Researcher: The target is a Bacillaceae sulfate permease, possibly just one domain of it: MKVTSTFDVAVDRRTYFVTGQVFFASVTDLIEAFDLKESAKEVVIDLTHAHVWDDSAVAAIDKIVIKLRENGTVVRLHGLNAPSSHLIDKLAVHKQEGAKLSGH

The starting antibody Fv, numbered sequentially along each chain, is: VH: EVKLEESGGGLVQPGGSMKLSCVASGFTFNVYEINWVRQSPEKGLEWVAEIFIDGNKSVTYYAESVKGRFTISSDKSKRSVYLQMNNLRAEDTGIYFCSLKLWTPWYWGQGTLVTVSS VL: QAVVTQESALTTSPGETVTLTCRSSTGAVSDGYVANWVQEKPDHLFTGLIGGTSIRNPGVPARFSGSLIGDKAALTITGAQTDDEAIYFCALRSPSLVVFGGGTKLTVL

Predicted structure:
Amino acid sequence: MKVTSTFDVAVDRRTYFVTGQVFFASVTDLIEAFDLKESAKEVVIDLTHAHVWDDSAVAAIDKIVIKLRENGTVVRLHGLNAPSSHLIDKLAVHKQEGAKLSGH
Amino acid sequence: EVKLEESGGGLVQPGGSMKLSCVASGFTFNVYEINWVRQSPEKGLEWVAEIFIDGNKSVTYYAESVKGRFTISSDKSKRSVYLQMNNLRAEDTGIYFCSLKLWTPWYWGQGTLVTVSS
Amino acid sequence: QAVVTQESALTTSPGETVTLTCRSSTGAVSDGYVANWVQEKPDHLFTGLIGGTSIRNPGVPARFSGSLIGDKAALTITGAQTDDEAIYFCALRSPSLVVFGGGTKLTVL
């Protein structure tokens, strides 16, 4: 499992590219690869070349997303395959389609 | 049931302005994406603008052909997204759709016609 | 900028399997894009079919499937029906950019 990143100054956006298998044995390396104190306008987590296998991987993604959002950052997941998307839709708390209101 | 209703289209002269509205209902969530897409005989479907909403924050992106002239915005309390179109040109003529993406589901409205003509 | 290319027209028969393709001018679709497929019927009635390259929208019949074939995205209709006669658009998406293909007119005879 490998993580690289790029920064687009014009739109104040950091993109993290995650490659490989994300599961209980790789989640620590995943979390450590992110600058969770960064206050960019947007962070994109590109999972086009990644696979999310278990609840530990989902929990790690949730932690990253929630921590970045605490800095006021807009966070977007991009490129989930169907199995990974299905798992995240069922298990993740950071974003649930049609399941939860966050409105005030 | 998800519903999208566009409004605000009509006839406008070149150089004029127009504001389109999209009311999106039938869903409950904090994170979603709305796009404006237009259709014309000459260019087919053309993406115009995006707003990605993440709670109380958002980011916007624009097609190069409309950058600087169009502004996408939202009013979460009215469940509405707007497209302010300024300095309109004949090539902006088309049917404008809003589309909502909720990860897997991708919903489209019925469209509103914008005609830019003398 | 990428140009997204689709077959302009395809003809099939009821019960046949037909595959529509979607190609980027800049490289493999999997290099930073996901593919979405939308169906247009008269008059300008758009129905989203596939998002995330392979994820079917709720309520879309199982005969519609999305995949990657080589460098291209593909929409496959397994067991085409006469009611599937429509224009099918591919959209290639990144976080900040959407590019539509020209659409494929599918005729079912």

Modeller: Nothing here is measured in a lab; every structure and every effect is a computed prediction.

Researcher: Light-chain Ile55, in CDR-L2, rests against target Ala82. Would I55N be expected to help or hurt the interaction?

Modeller: Neither, really, so the starting design remains the incumbent. Asparagine still meets Ala82, suggesting this spot needs no hydrophobic side chain. Elsewhere, heavy-chain Glu33, Lys57 and Thr104 pick up target Arg76, Gly72 and Ser85, respectively, without net benefit.

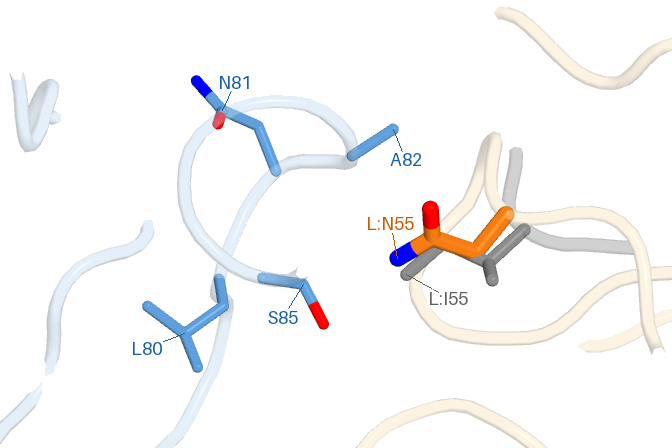
Light-chain I55N near target Ala82 and Ser85, with the old side chain gray, the new one orange and target residues blue. In every panel, a dashed line is a polar contact in that particular model; the text goes by what most predictions agree on, which may be fewer bonds.

Researcher: Heavy-chain Asp54, in CDR-H2, lies against target Arg69 and Val74, salt-bridging the arginine and hydrogen-bonding to the Val75 backbone. Assume D54W is introduced. Is binding predicted to drop?

Modeller: Yes, sharply, and no reliable pose emerges. Tryptophan removes the charge that complements Arg69 and probably crowds a site suited to a small acid.

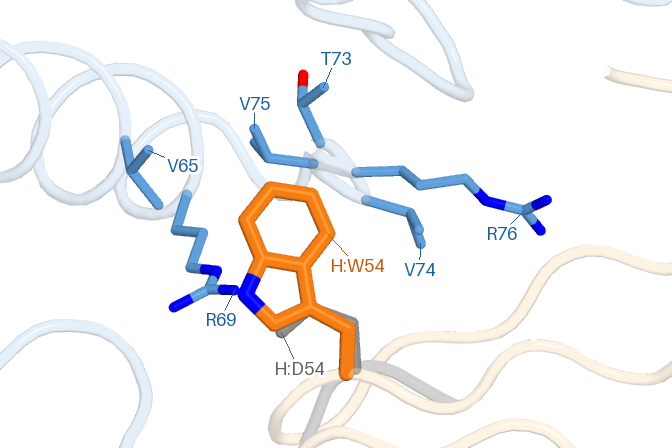
Heavy-chain D54W, laid onto the incumbent's pose, near target Arg69, Val74 and Val75.

Researcher: Light-chain Ser94, in CDR-L3, only grazes target His78. Could S94K boost predicted binding?

Modeller: Yes, it likely does, and this candidate becomes the incumbent. Lysine also just grazes His78, so the effect may be indirect. Heavy-chain Glu33 gains a salt bridge to target Arg76, while light-chain Arg93 comes near that same positive charge. Hydrogen bonds from heavy-chain Tyr61 to target Arg13 and from the light-chain Pro95 backbone to Arg76 disappear. These mixed changes don't clearly explain the gain.

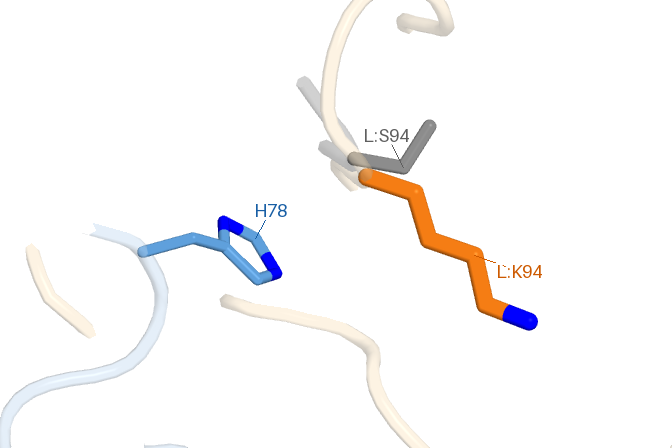
Light-chain S94K beside target His78.

Researcher: Heavy-chain Phe52, in CDR-H2, sits against target Val74 and Arg76. Is it true that F52Y would leave predicted binding unaffected?

Modeller: Yes, essentially, and the incumbent stays. Tyrosine keeps that packing and adds a hydrogen bond to the target's Val75 backbone. The shared ring probably does the work, since a new hydrogen bond may only replace one with water.

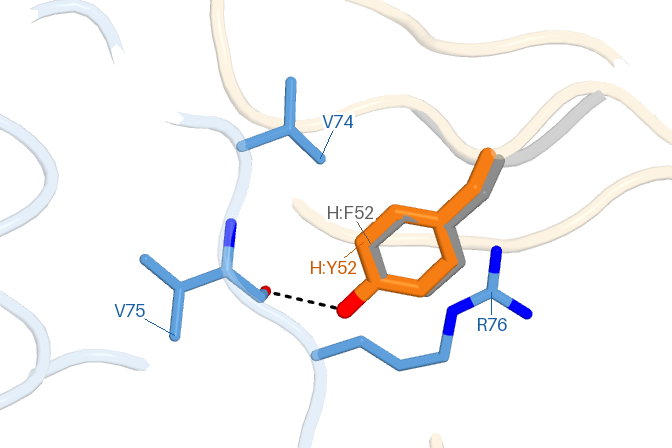
Heavy-chain F52Y beside target Val74, Val75 and Arg76.

Researcher: Heavy-chain Lys57, also in CDR-H2, leans on target Gly72. Would K57W help or hurt in the predictions?

Modeller: Hurt, badly, leaving the complex without a dependable pose. A rigid indole may not fit against this target loop as flexible lysine does, though losing the charge could also matter.

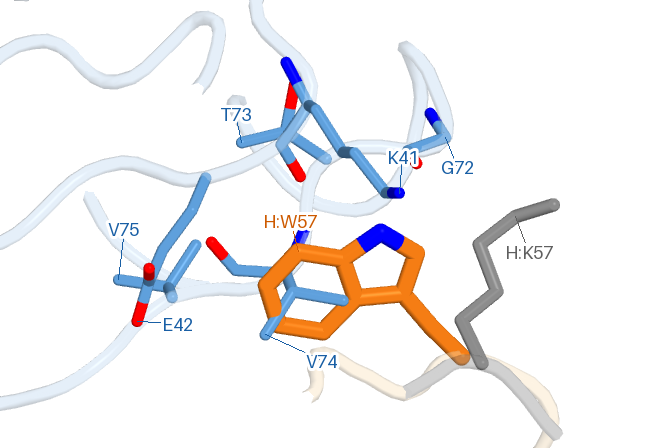
Heavy-chain K57W, laid onto the incumbent's pose, near target Glu42, Gly72 and Val74.

Researcher: Heavy-chain Phe29, in CDR-H1, contacts target Lys95. With F29V, is binding predicted to drop?

Modeller: No, it's predicted to stay level, and the incumbent holds. The shorter valine hardly reaches Lys95, which suggests the ring's contact contributes little.

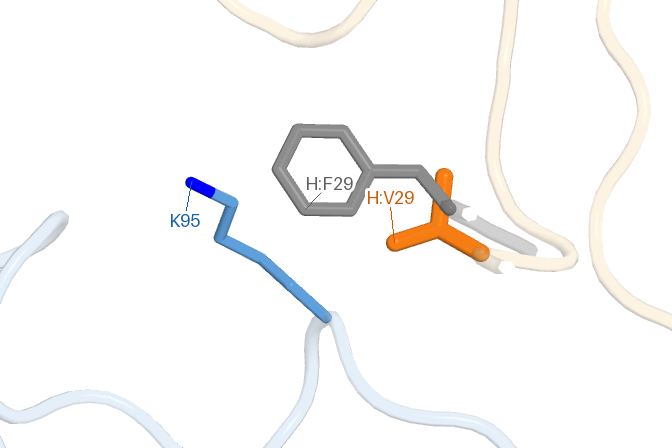
Heavy-chain F29V beside target Lys95.

Researcher: Light-chain Ser30, in CDR-L1, brushes target His49. Could S30Y strengthen predicted binding?

Modeller: No, binding likely stays level, so it isn't kept. Tyrosine makes equally marginal contact with His49. This position seems too peripheral for extra bulk to matter.

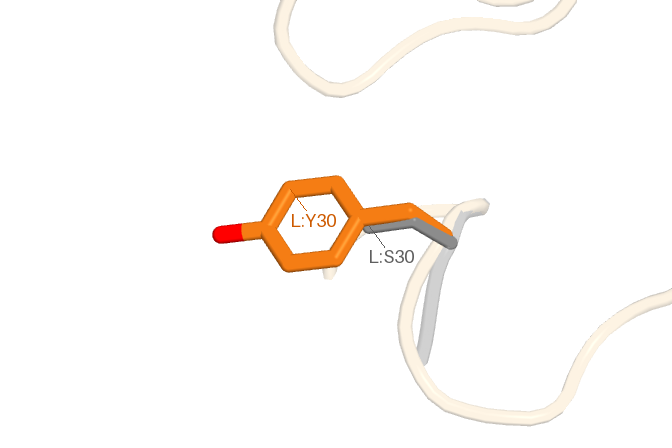
Light-chain S30Y, with no target residue close enough to be drawn.

Researcher: Back at heavy-chain Phe29, against target Lys95, would F29E leave predicted binding unaffected?

Modeller: Yes, essentially, and the incumbent stands. Glutamate skims target His94, Lys95 and Ala99 without forming a salt bridge, so a nearby opposite charge is apparently not enough. Heavy-chain Trp103 gains contact with target Leu91, while light-chain Ile55 leaves Ala82 and light-chain Arg93 moves away from Arg76.

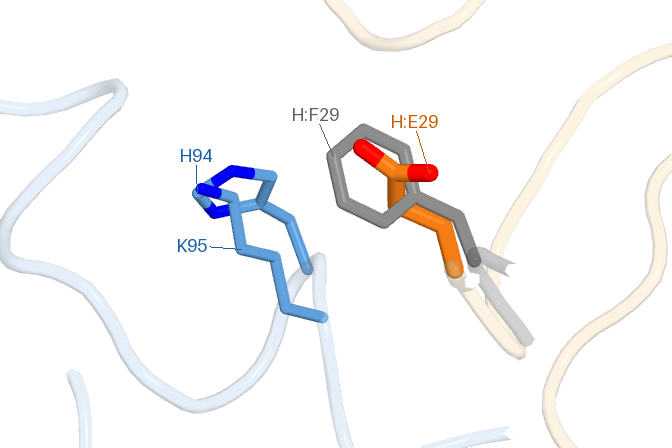
Heavy-chain F29E near target His94 and Lys95.

Researcher: Heavy-chain Glu50, in CDR-H2, forms a salt bridge with target Arg76. Is E50Y expected to help or hurt?

Modeller: Hurt, by a wide margin. Tyrosine lies against Arg76 and hydrogen-bonds to it, and the bonds from heavy-chain Tyr61 to target Arg13 and light-chain Pro95 to Arg76 return, though heavy-chain Trp103 loses target Ile88. I infer that Arg76 needs a negative partner here, for which neutral contacts are a poor replacement.

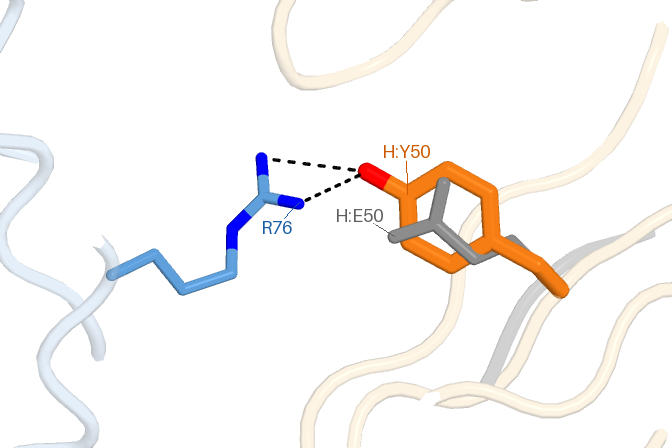
Heavy-chain E50Y beside target Arg76.

Researcher: Heavy-chain Val31, in CDR-H1, makes only faint contact with target Arg69. Assume V31T is introduced. Does predicted binding fall?

Modeller: No, it's predicted to hold steady, so valine stays. Threonine is similar in size and hydrogen-bonds to Arg69, and light-chain Arg93 again moves away from target Arg76. With heavy-chain Asp54 already pairing with Arg69, another polar partner may add little.

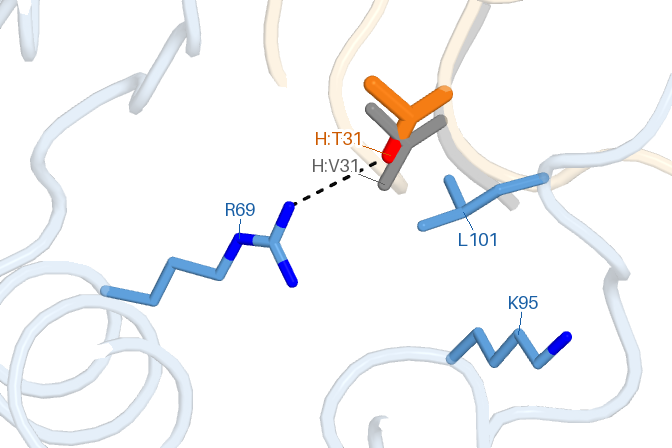
Heavy-chain V31T near target Arg69, Lys95 and Leu101.

Researcher: Light-chain Tyr33, in CDR-L1, has no consistent contact with the target. Could Y33R boost modelled binding?

Modeller: No, it likely stays the same, as does the incumbent. Arginine just reaches target Thr48, a neutral residue that offers no charge to pair with.

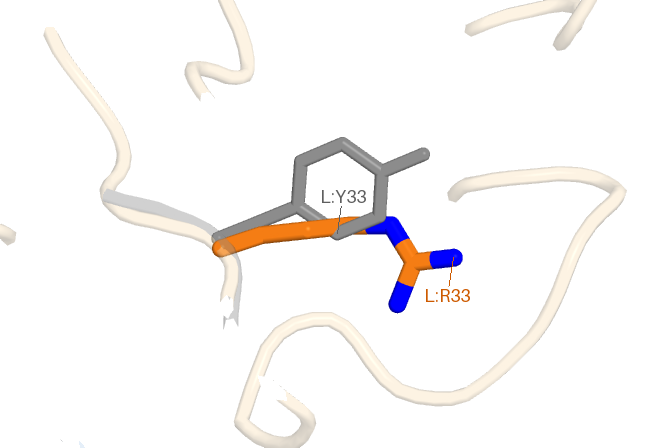
Light-chain Y33R, with no target residue near enough to be drawn.

Researcher: Light-chain Leu97, in CDR-L3, also lacks a lasting target contact. Is it true that L97Y would leave predicted binding unaffected?

Modeller: Yes, near enough, and it isn't carried forward. Tyrosine doesn't engage the target either. The salt bridge from heavy-chain Glu33 to target Arg76 disappears at no evident cost, suggesting it matters less than the one from Glu50.

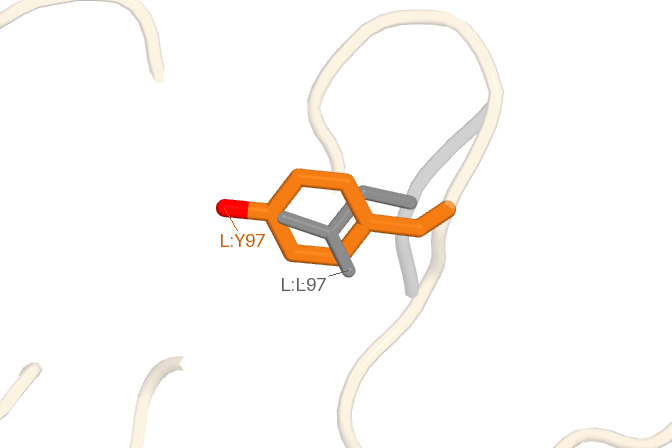
Light-chain L97Y, with no target residue within drawing range.

Researcher: Returning to light-chain Ile55, against target Ala82, would I55G help or hurt the predicted interaction?

Modeller: Neither, so isoleucine remains. Glycine scarcely meets Ala82. With isoleucine, asparagine and glycine all faring alike, this contact looks dispensable.

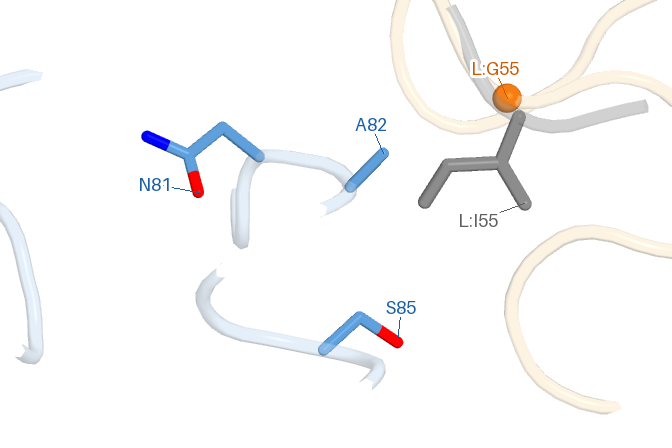
Light-chain I55G near target Asn81, Ala82 and Ser85.

Researcher: The incumbent's light-chain Lys94 grazes target His78. Suppose K94Y is introduced. Is binding predicted to drop?

Modeller: Yes, steeply, with no trustworthy pose. Serine and lysine both fit here with little target contact, so a bulky ring may disturb CDR-L3, whose neighboring Pro95 and Ser96 engage the target directly.

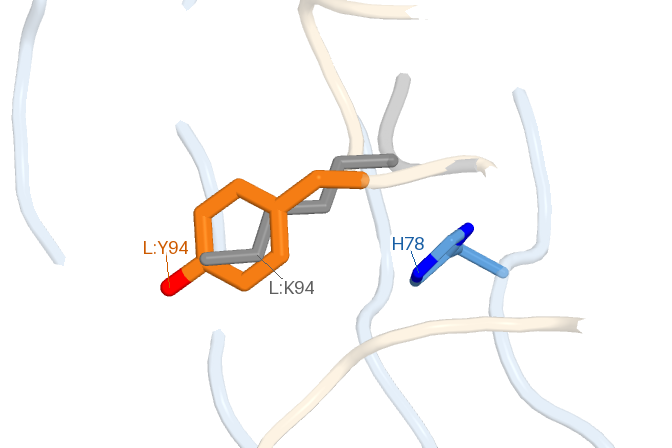
Light-chain K94Y beside target His78.

Researcher: Light-chain Arg93, in CDR-L3, sits close to target Arg76, which carries the same charge. Could R93Q boost predicted binding?

Modeller: Yes, it likely does, making this candidate the incumbent. Glutamine lightly touches target His78, and light-chain Ile55 loses Ala82. A neutral, polar side chain plausibly relieves repulsion from Arg76. That may be only part of the reason, because Arg93 also moves away with heavy-chain F29E and V31T, without a gain.

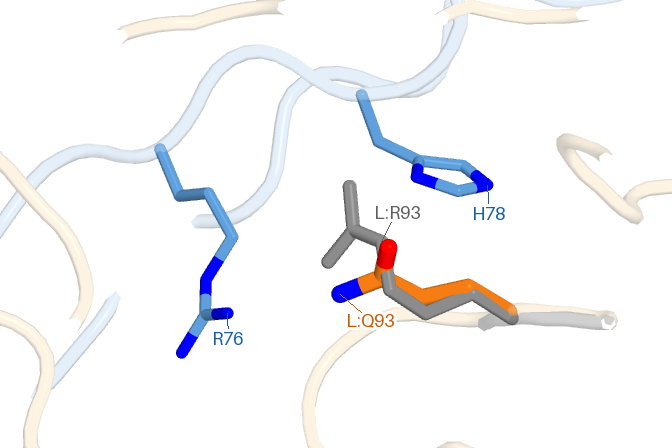
Light-chain R93Q near target Arg76 and His78.

Researcher: Heavy-chain Trp103, in CDR-H3, nestles against target Leu77 and Leu80. Would W103G leave predicted binding unaffected?

Modeller: Yes, essentially, so tryptophan stays. Glycine has no stable target contact, but heavy-chain Asn30 gains a backbone-to-backbone hydrogen bond with target Lys95, heavy-chain Thr104 bonds to Ser85, and light-chain Val34 meets Gly79. These may offset the lost hydrophobic packing.

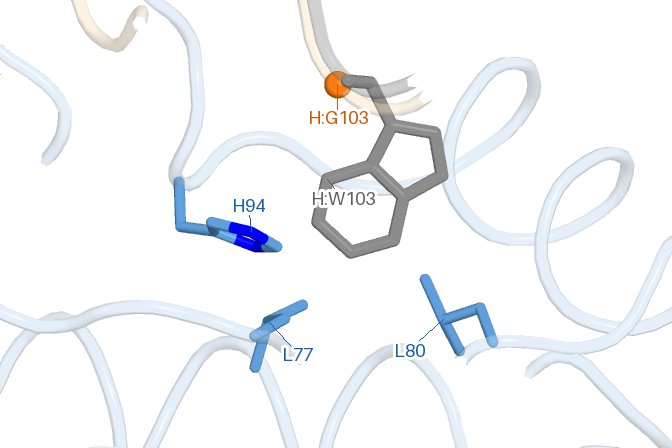
Heavy-chain W103G near target Leu77, Leu80 and His94.

Researcher: Which design comes out best overall?

Modeller: The one with light-chain R93Q+S94K. It is predicted to bind far better than the start, with a moderately confident interface. Its sequence is: VH: EVKLEESGGGLVQPGGSMKLSCVASGFTFNVYEINWVRQSPEKGLEWVAEIFIDGNKSVTYYAESVKGRFTISSDKSKRSVYLQMNNLRAEDTGIYFCSLKLWTPWYWGQGTLVTVSS VL: QAVVTQESALTTSPGETVTLTCRSSTGAVSDGYVANWVQEKPDHLFTGLIGGTSIRNPGVPARFSGSLIGDKAALTITGAQTDDEAIYFCALQKPSLVVFGGGTKLTVL

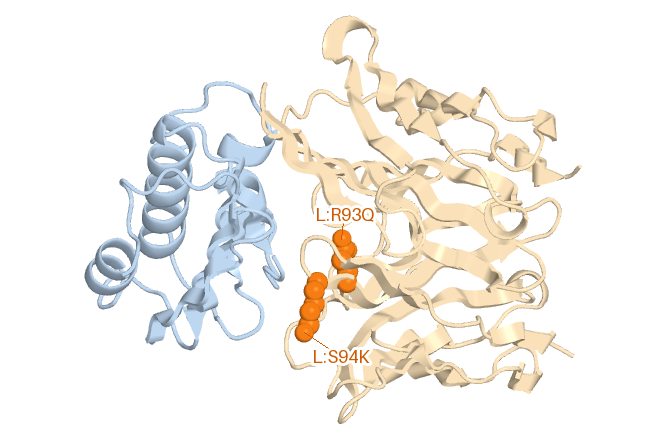
The whole final complex, with the target pale blue, the binder pale orange and the side chains that differ from the start as orange spheres.

Researcher: What does this target want from a binder?

Modeller: The predictions favor acids facing its arginines: heavy-chain Glu50 at target Arg76, and heavy-chain Asp54 at Arg69 and the Val75 backbone. In the same CDR-H2 loop, they accept phenylalanine or tyrosine at position 52, against target Val74 and Arg76, and prefer lysine to tryptophan at 57, beside Gly72. In CDR-L3, they favor neutral glutamine at 93 and lysine at 94.

Heavy-chain Val59 and Tyr61 also meet the target around Glu42, light-chain Gly32, Val34 and Pro95 around His78, and light-chain Ser96 at Arg13, but their preferences are untested. Heavy-chain 29, 31 and 103 and light-chain 30, 33, 55 and 97 tolerate the substitutions tried, without gain.

The predictions argue against a positive charge close to target Arg76, and most strongly against replacing heavy-chain Glu50, Asp54 or Lys57, or light-chain Lys94, with a bulky aromatic residue.